The target is the Rap1a immunity protein domain-containing protein from Rhizobacter sp. Root404.

Target sequence: MHTNFDVESMIKNQIAAAIALLASNAVHAGFITGNELHDMYDKAPAHATAYVLGVFDTYATMRSCYVPSGVTGAQVSDVVRAFLKASPAVRHKPANELVRAISEEAWPCYGKKYEYPPYVPPK

Starting nanobody, numbered sequentially like the target: QVQLQESGGGLVQPGGSLRLSCAASGSISRIISMGWYRQAPGKQRELVAAILLDDITSYADSVKGRFTISRDNAKNTVYLQMNSLKPEDTAVYYCTAKLRLDSPRYWGQGTQVTVSS

In silico complex, binder last:
Amino acid sequence: MHTNFDVESMIKNQIAAAIALLASNAVHAGFITGNELHDMYDKAPAHATAYVLGVFDTYATMRSCYVPSGVTGAQVSDVVRAFLKASPAVRHKPANELVRAISEEAWPCYGKKYEYPPYVPPK
Amino acid sequence: QVQLQESGGGLVQPGGSLRLSCAASGSISRIISMGWYRQAPGKQRELVAAILLDDITSYADSVKGRFTISRDNAKNTVYLQMNSLKPEDTAVYYCTAKLRLDSPRYWGQGTQVTVSS
Repeated sequence: MHTNFDVESMIKNQIAAAIALLASNAVHAGFITGNELHDMYDKAPAHATAYVLGVFDTYATMRSCYVPSGVTGAQVSDVVRAFLKASPAVRHKPANELVRAISEEAWPCYGKKYEYPPYVPPK
Repeated sequence: QVQLQESGGGLVQPGGSLRLSCAASGSISRIISMGWYRQAPGKQRELVAAILLDDITSYADSVKGRFTISRDNAKNTVYLQMNSLKPEDTAVYYCTAKLRLDSPRYWGQGTQVTVSS
């Protein structure tokens, strides 16, 4: 009798744990919607701003272009808040996707892919 | 459907000024953004200026301080005031618009701007 039964059980447990970890780490499309973010701006504005800037920083790192110099975090948050207020029809969408799409419209880079990271020094 | 009609292009000497206009017509509920792109021969189309909602403006570094974008929501019209024009500004200028954040971008047919002595 091989001791392979014990080894196979341990391997199956490790594979099952790995599969369970992968399943438990499934990528979420987003935890909150534009409706929740819009409401958060009224009830917990510092949390709304922190969420938006976290998404924006991640997105800026992954994108091929940057915003112009001098754009502040407060300005980014204000732009997102203003858009959500003006556009109730899109609020059901994931908030992270809204932050990305709003930022692309506010500071577009159509037709150009920057090599990461692009830097344009101020004059 | 939305149609964009540019006007105001032409020939101008260096240092001169032009004002481009772009009127949107058709089945229009609301336009969340309008803007101007340009394409010189042999080059990629590039952003010139954009306006989101009523007053959130963005400019290419090459035109900051010389060009001003504005819009008249009552007329669904966007303007580009171009001052201190340089030969490098010679291009076809395209108007764009989006009705919603996730909608396709509409494009005008373009208007030629030529800056030459």

Every structure and effect described here is a prediction, and none comes from a binding measurement.

## Positions 33 and 56

Q: What does Ser33Tyr + Ile56Leu do to the starting nanobody?

A: It is predicted to weaken binding greatly. Ser33, in CDR1, hydrogen-bonds to the target's Glu105, and Ile56, in CDR2, rests on the target's Val79. The mutant has no reliable modelled pose. Tyrosine may be too large for serine's space, though either swap could be responsible.

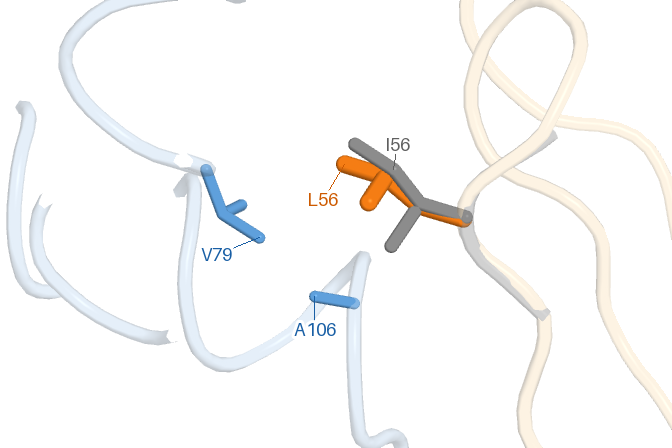
Ile56Leu overlaid on the earlier pose near Val79 and Ala106, with the old side chain gray, the new one orange and target residues blue. Here and below, any dashes link polar atoms that lie close in one sampled model; some don't hold up in repeat predictions, and the text doesn't count them.

## Positions 32 and 33

Q: How does Ile32Leu + Ser33Thr fare?

A: This pair is predicted to strengthen binding. Leu32 lies against the target's Phe83, as isoleucine did. Thr33 keeps the hydrogen bond to the target's Glu105 and now also packs against it and Phe83, plausibly through its extra methyl group. Elsewhere, binder Asp61 gains a backbone hydrogen bond with target Tyr66, while binder Asp102 loses its salt bridge to target Lys93. Both swaps carry forward into the best design so far.

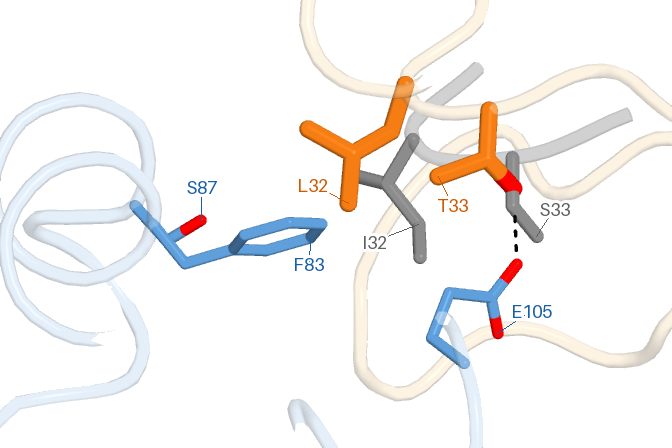
Ile32Leu + Ser33Thr beside target Phe83, Ser87 and Glu105.

## Positions 32 and 101

Q: What happens with Leu32Phe + Leu101Ser?

A: Predicted binding weakens sharply, and no dependable pose remains. Leu101, in CDR3, covers a nonpolar patch formed by the target's Phe83, Ala101 and Ile102. Serine probably leaves it bare, while a ring at binder position 32 may crowd Phe83.

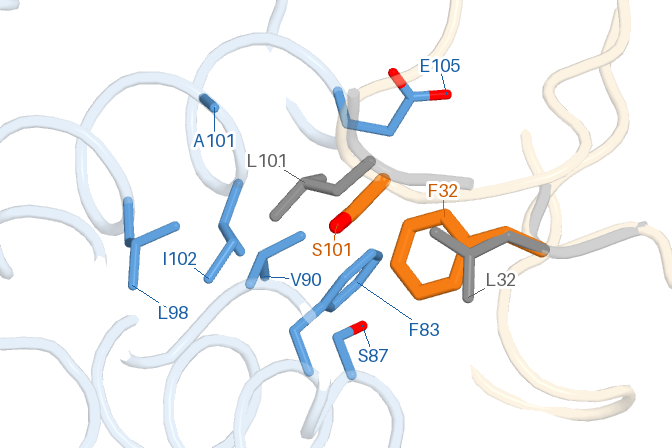
Leu32Phe + Leu101Ser overlaid on the earlier pose near target Phe83, Ala101 and Ile102.

## Positions 59 and 98

Q: Does Tyr59Ile + Lys98His help or hurt?

A: It is predicted to weaken binding severely. Tyr59, in CDR2, only grazes the target's Pro68, while Lys98, in CDR3, lies against the target's acidic Glu105. Histidine is shorter and mostly uncharged, which may help explain why the mutant finds no convincing pose.

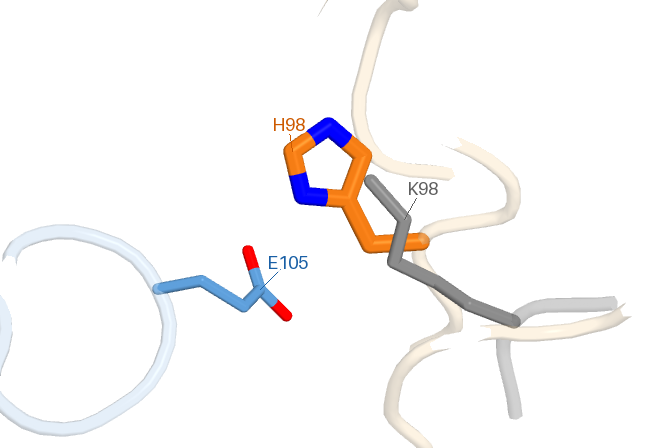
Lys98His beside target Glu105.

## Positions 52 and 101

Q: What follows from Leu52Ser + Leu101Glu?

A: A large weakening of binding is predicted, with the pose left uncertain. Leu52, in CDR2, contacts the target's Phe83, Glu105 and Ala106, and Leu101 also touches Phe83. Polar replacements probably strip that ring of nonpolar partners, and glutamate brings a charge that is costly to bury.

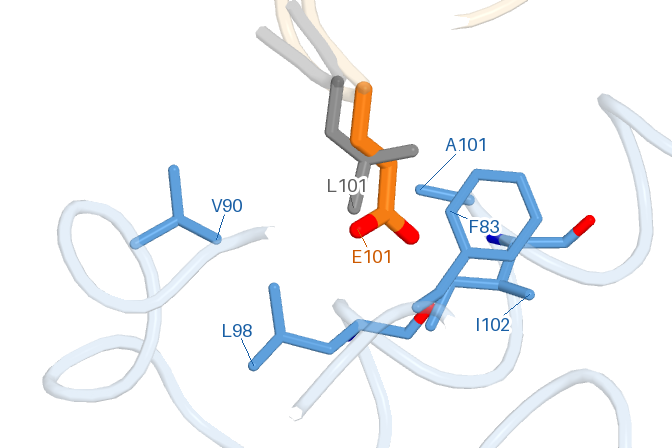
Leu101Glu overlaid on the earlier pose near target Phe83, Ala101 and Ile102.

## Positions 33 and 52

Q: How does the nanobody take Thr33Lys + Leu52Arg?

A: The mutant is predicted to bind far more weakly and cannot be placed reliably. Positive charges might seem to suit the target's Glu105, but Thr33 and Leu52 also sit against the target's Phe83. Long, charged side chains probably fit poorly there.

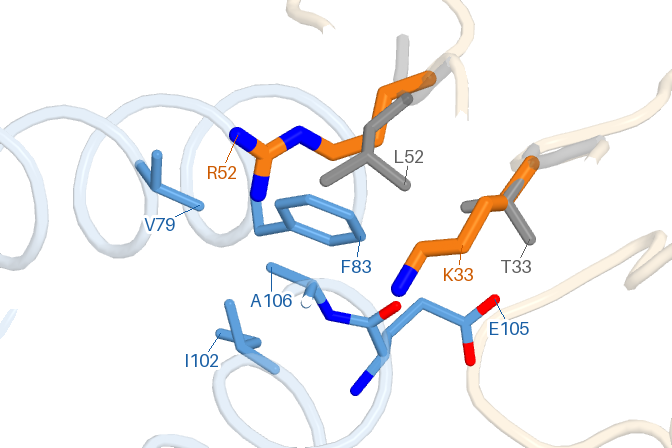
Thr33Lys + Leu52Arg overlaid on the earlier pose near target Phe83, Glu105 and Ala106.

## Positions 52 and 53

Q: What about Leu52Asn + Leu53Pro in CDR2?

A: These swaps are predicted to weaken binding greatly, leaving no trustworthy pose. Leu53 lies along the target's helix at Ala82, Phe83 and Ala86. Proline remains nonpolar but restricts the backbone, whereas asparagine puts a polar amide where Leu52 meets the target's Phe83 and Ala106. This mutant alone cannot separate their effects.

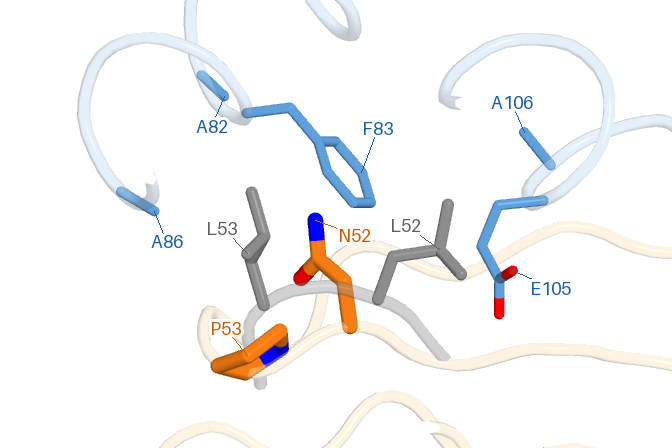
Leu52Asn + Leu53Pro overlaid on the earlier pose near target Ala82, Phe83, Ala86 and Ala106.

## Positions 32 and 101 again

Q: What is the effect of Leu32Ile + Leu101Met?

A: Binding is predicted to weaken steeply, and the pose becomes unreliable. Isoleucine at 32 already packed against the target's Phe83 in the starting design, so suspicion falls more on methionine. The target's Phe83, Ala101 and Ile102 may need leucine's branched shape as well as its nonpolar character.

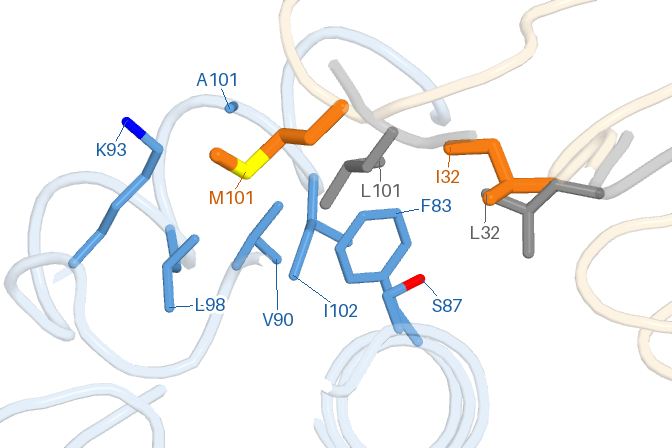
Leu32Ile + Leu101Met near target Phe83, Ala101 and Ile102.

## Positions 53 and 101

Q: Where does Leu53Phe + Leu101Lys lead?

A: It leads to much weaker predicted binding, without a settled pose. Both leucines touch the target's Phe83. Phenylalanine may be too bulky against the helix, and lysine would bring a charge to the nonpolar patch that Leu101 covers.

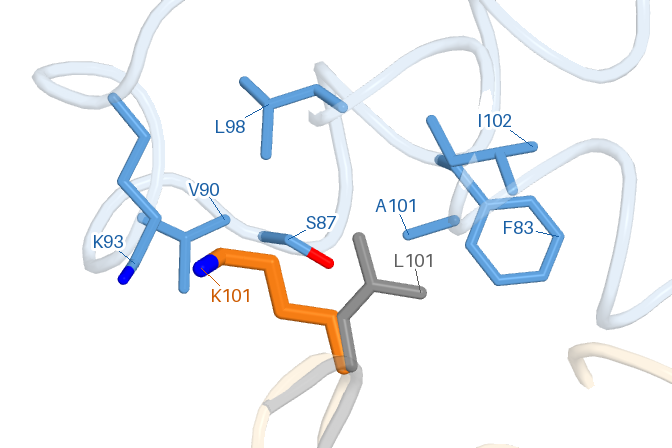
Leu101Lys overlaid on the earlier pose near target Phe83, Lys93 and Ile102.

## Positions 58 and 102

Q: How does Ser58Asn + Asp102Asn compare with the best design so far?

A: It is predicted to weaken binding greatly. Ser58, in CDR2, nestles against the target's Ala106 and hydrogen-bonds to its backbone, while Asp102, in CDR3, just brushes the target's Val90. No clear pose emerges, perhaps because asparagine cannot reproduce the serine hydroxyl's close approach.

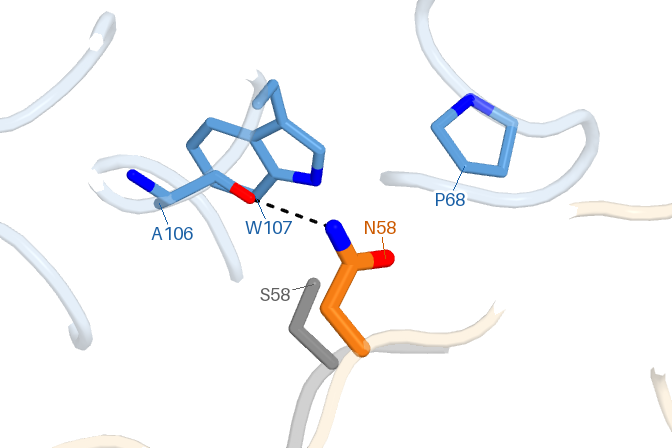
Ser58Asn near target Pro68, Ala106 and Trp107.

## Positions 98 and 101

Q: What does Lys98Glu + Leu101Met bring?

A: Far weaker binding is predicted, with no credible pose. Replacing Lys98 with glutamate would set a negative charge beside the target's Glu105, probably causing repulsion. Methionine again replaces the leucine on the target's nonpolar patch and may share the blame.

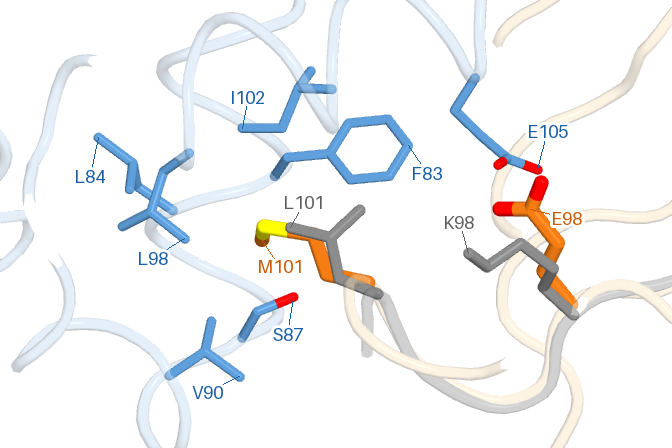
Lys98Glu + Leu101Met overlaid on the earlier pose near target Phe83, Ile102 and Glu105.

## Positions 59 and 98 again

Q: What is the result of Tyr59Gly + Lys98His?

A: The pair is predicted to weaken binding heavily, and the pose is again doubtful. Histidine may be a poorer neighbour than lysine for the target's Glu105. However, both His98 mutants also lose the ring at binder position 59, which could support the nanobody's fold despite scarcely reaching the target's Pro68.

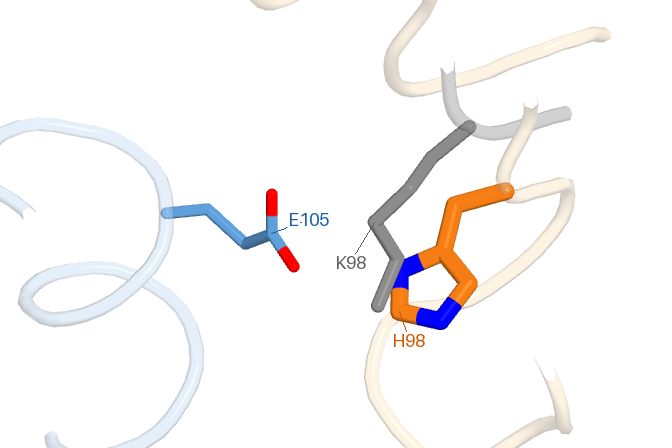
Lys98His next to target Glu105.

## Positions 32 and 52

Q: How does Leu32Phe + Leu52Gly turn out?

A: Predicted binding is much weaker, and the mutant lacks a reliable placement. Glycine removes the side chain with which Leu52 meets the target's Phe83, Glu105 and Ala106. A larger residue at binder position 32, also beside Phe83, apparently cannot compensate.

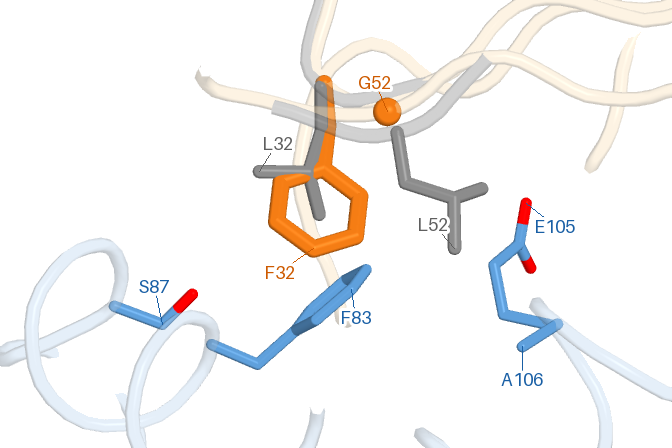
Leu32Phe + Leu52Gly overlaid on the earlier pose near target Phe83, Glu105 and Ala106.

## Positions 58 and 101

Q: What comes of Ser58Tyr + Leu101Phe?

A: Together they are predicted to weaken binding drastically, with no dependable pose. Tyrosine would carry its hydroxyl far beyond where Ser58 bonds to the target's Ala106 backbone. Phenylalanine, although nonpolar, may not fit Leu101's space against the target's Phe83 and Ile102.

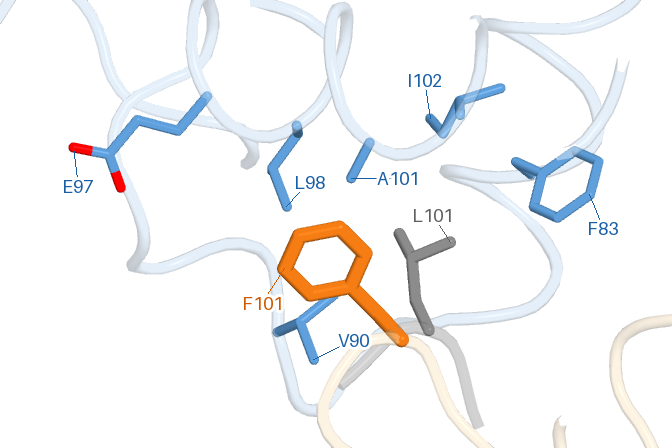
Leu101Phe overlaid on the earlier pose near target Phe83, Ala101 and Ile102.

## Positions 58 and 59

Q: Does Ser58Thr + Tyr59Phe help or hurt?

A: It is predicted to strengthen binding. Thr58 preserves serine's packing and hydrogen bond with the target's Ala106, and Phe59 skims the target's Pro68 as tyrosine did. Binder Asp102 now packs against target Val90, while binder Leu53 loses touch with target Ala86. These small shifts do not clearly explain the gain. Both swaps join the best design so far.

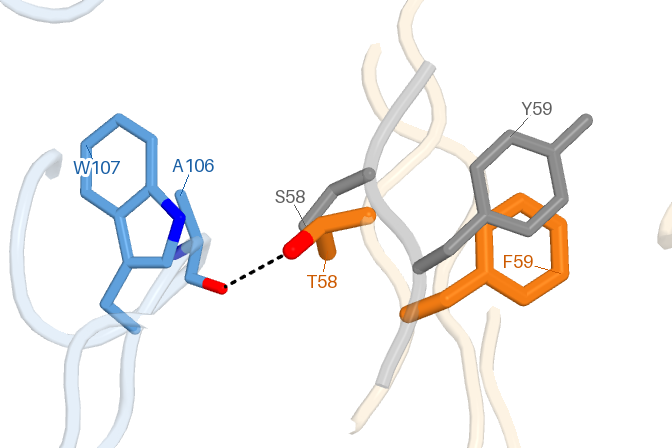
Ser58Thr + Tyr59Phe near target Ala106 and Trp107.

## Positions 52 and 58

Q: What happens with Leu52Ile + Thr58Ser?

A: A large weakening is predicted, and the pose loses its reliability. Serine at 58 previously bonded to the target's Ala106, which makes isoleucine the likelier cause. It branches closer to the backbone than leucine and may fit poorly against the target's Phe83 and Ala106.

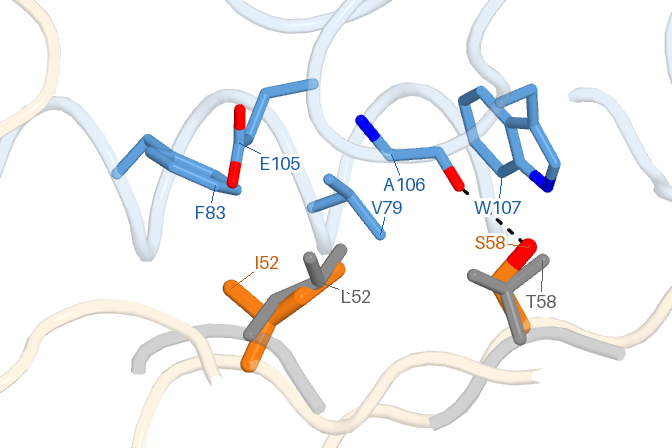
Leu52Ile + Thr58Ser near target Phe83, Ala106 and Trp107.

## Positions 53 and 56

Q: How does Leu53Pro + Ile56Lys fare?

A: These swaps are predicted to strengthen binding greatly. Pro53 keeps leucine's contacts with the target's Ala82 and Phe83 and regains Ala86. Where Ile56 only brushed the target's Val79 and Ala82, Lys56 packs along both and reaches the target's Asp78, whose negative charge may suit it. Neither swap earns sole credit, but proline's acceptance here suggests that Asn52 was the trouble in the earlier Pro53 mutant. The best design so far now includes both.

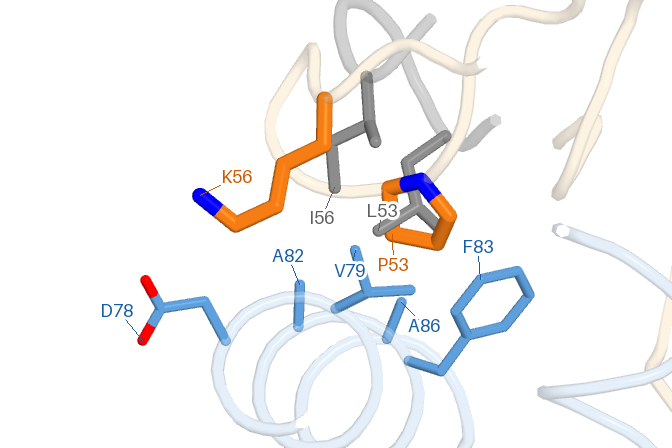
Leu53Pro + Ile56Lys beside target Asp78, Val79, Ala82, Phe83 and Ala86.

## Positions 56 and 102

Q: What does Lys56Thr + Asp102Gly do?

A: It is predicted to weaken binding greatly. The shorter Thr56 loses the target's Asp78 and Ala82 and hardly reaches Val79. Gly102 gives up aspartate's light contacts with the target's Val90 and Lys93. Binder Asp54 gains packing against target Ala82, and binder Lys98 forms a salt bridge to target Glu105, but these apparently cannot offset the losses.

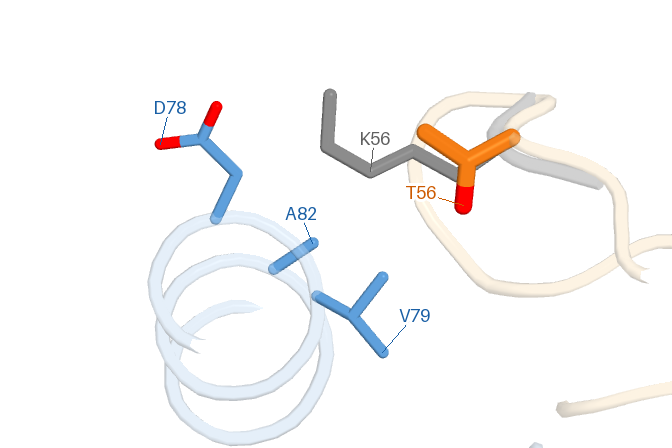
Lys56Thr beside target Asp78, Val79 and Ala82.

## Positions 33 and 53

Q: What follows from Thr33Gly + Pro53Leu?

A: Binding is predicted to weaken sharply, with no convincing pose. Glycine cannot supply Thr33's side-chain hydrogen bond to the target's Glu105 or its packing against Phe83. Leucine at 53 sat on the target's helix in earlier designs, so glycine is the likelier culprit, though losing proline may contribute.

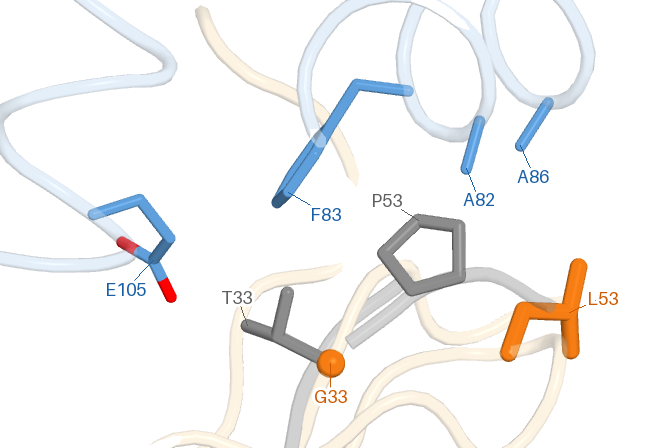
Thr33Gly + Pro53Leu overlaid on the earlier pose near target Ala82, Phe83, Ala86 and Glu105.

## What this target wants

The best design overall carries Ile32Leu + Ser33Thr + Leu53Pro + Ile56Lys + Ser58Thr + Tyr59Phe. It has a confidently modelled interface and is predicted to bind far more strongly than the starting nanobody.

Final sequence: QVQLQESGGGLVQPGGSLRLSCAASGSISRILTMGWYRQAPGKQRELVAAILPDDKTTFADSVKGRFTISRDNAKNTVYLQMNSLKPEDTAVYYCTAKLRLDSPRYWGQGTQVTVSS

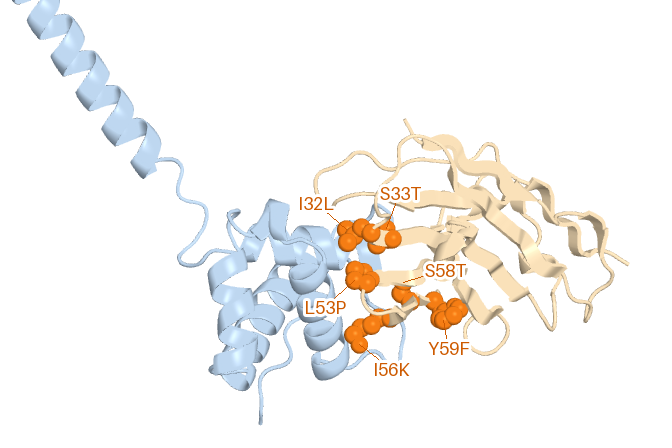
The whole final complex, with the target pale blue, the binder pale orange and the changed side chains as orange spheres.

The predictions favor closely fitted side chains around the target's Phe83, supplied by the binder's Leu32, Thr33, Leu52, Pro53 and Leu101. Leucine looks especially important at 52 and 101, where every mutant with a replacement is predicted to bind much more weakly, although each also carries a second swap.

They also favor small hydroxyl-bearing residues at binder positions 33 and 58, for hydrogen bonds to the target's Glu105 and Ala106 backbone. Positive side chains suit the acidic spots, with binder Lys56 reaching target Asp78 and binder Arg105 forming a salt bridge with target Glu105. The nanobody's framework extends the interface: Glu46 and Leu47 meet the target's Tyr110, Leu47 also covers Pro108, and Asp61 and Lys64 hydrogen-bond to the target's Ser69.

On the binder, the predictions argue for keeping Lys98 and an aromatic ring at 59, and against glycine or bulky residues at 33, larger residues than threonine at 58, and polar or reshaped side chains at 52 and 101.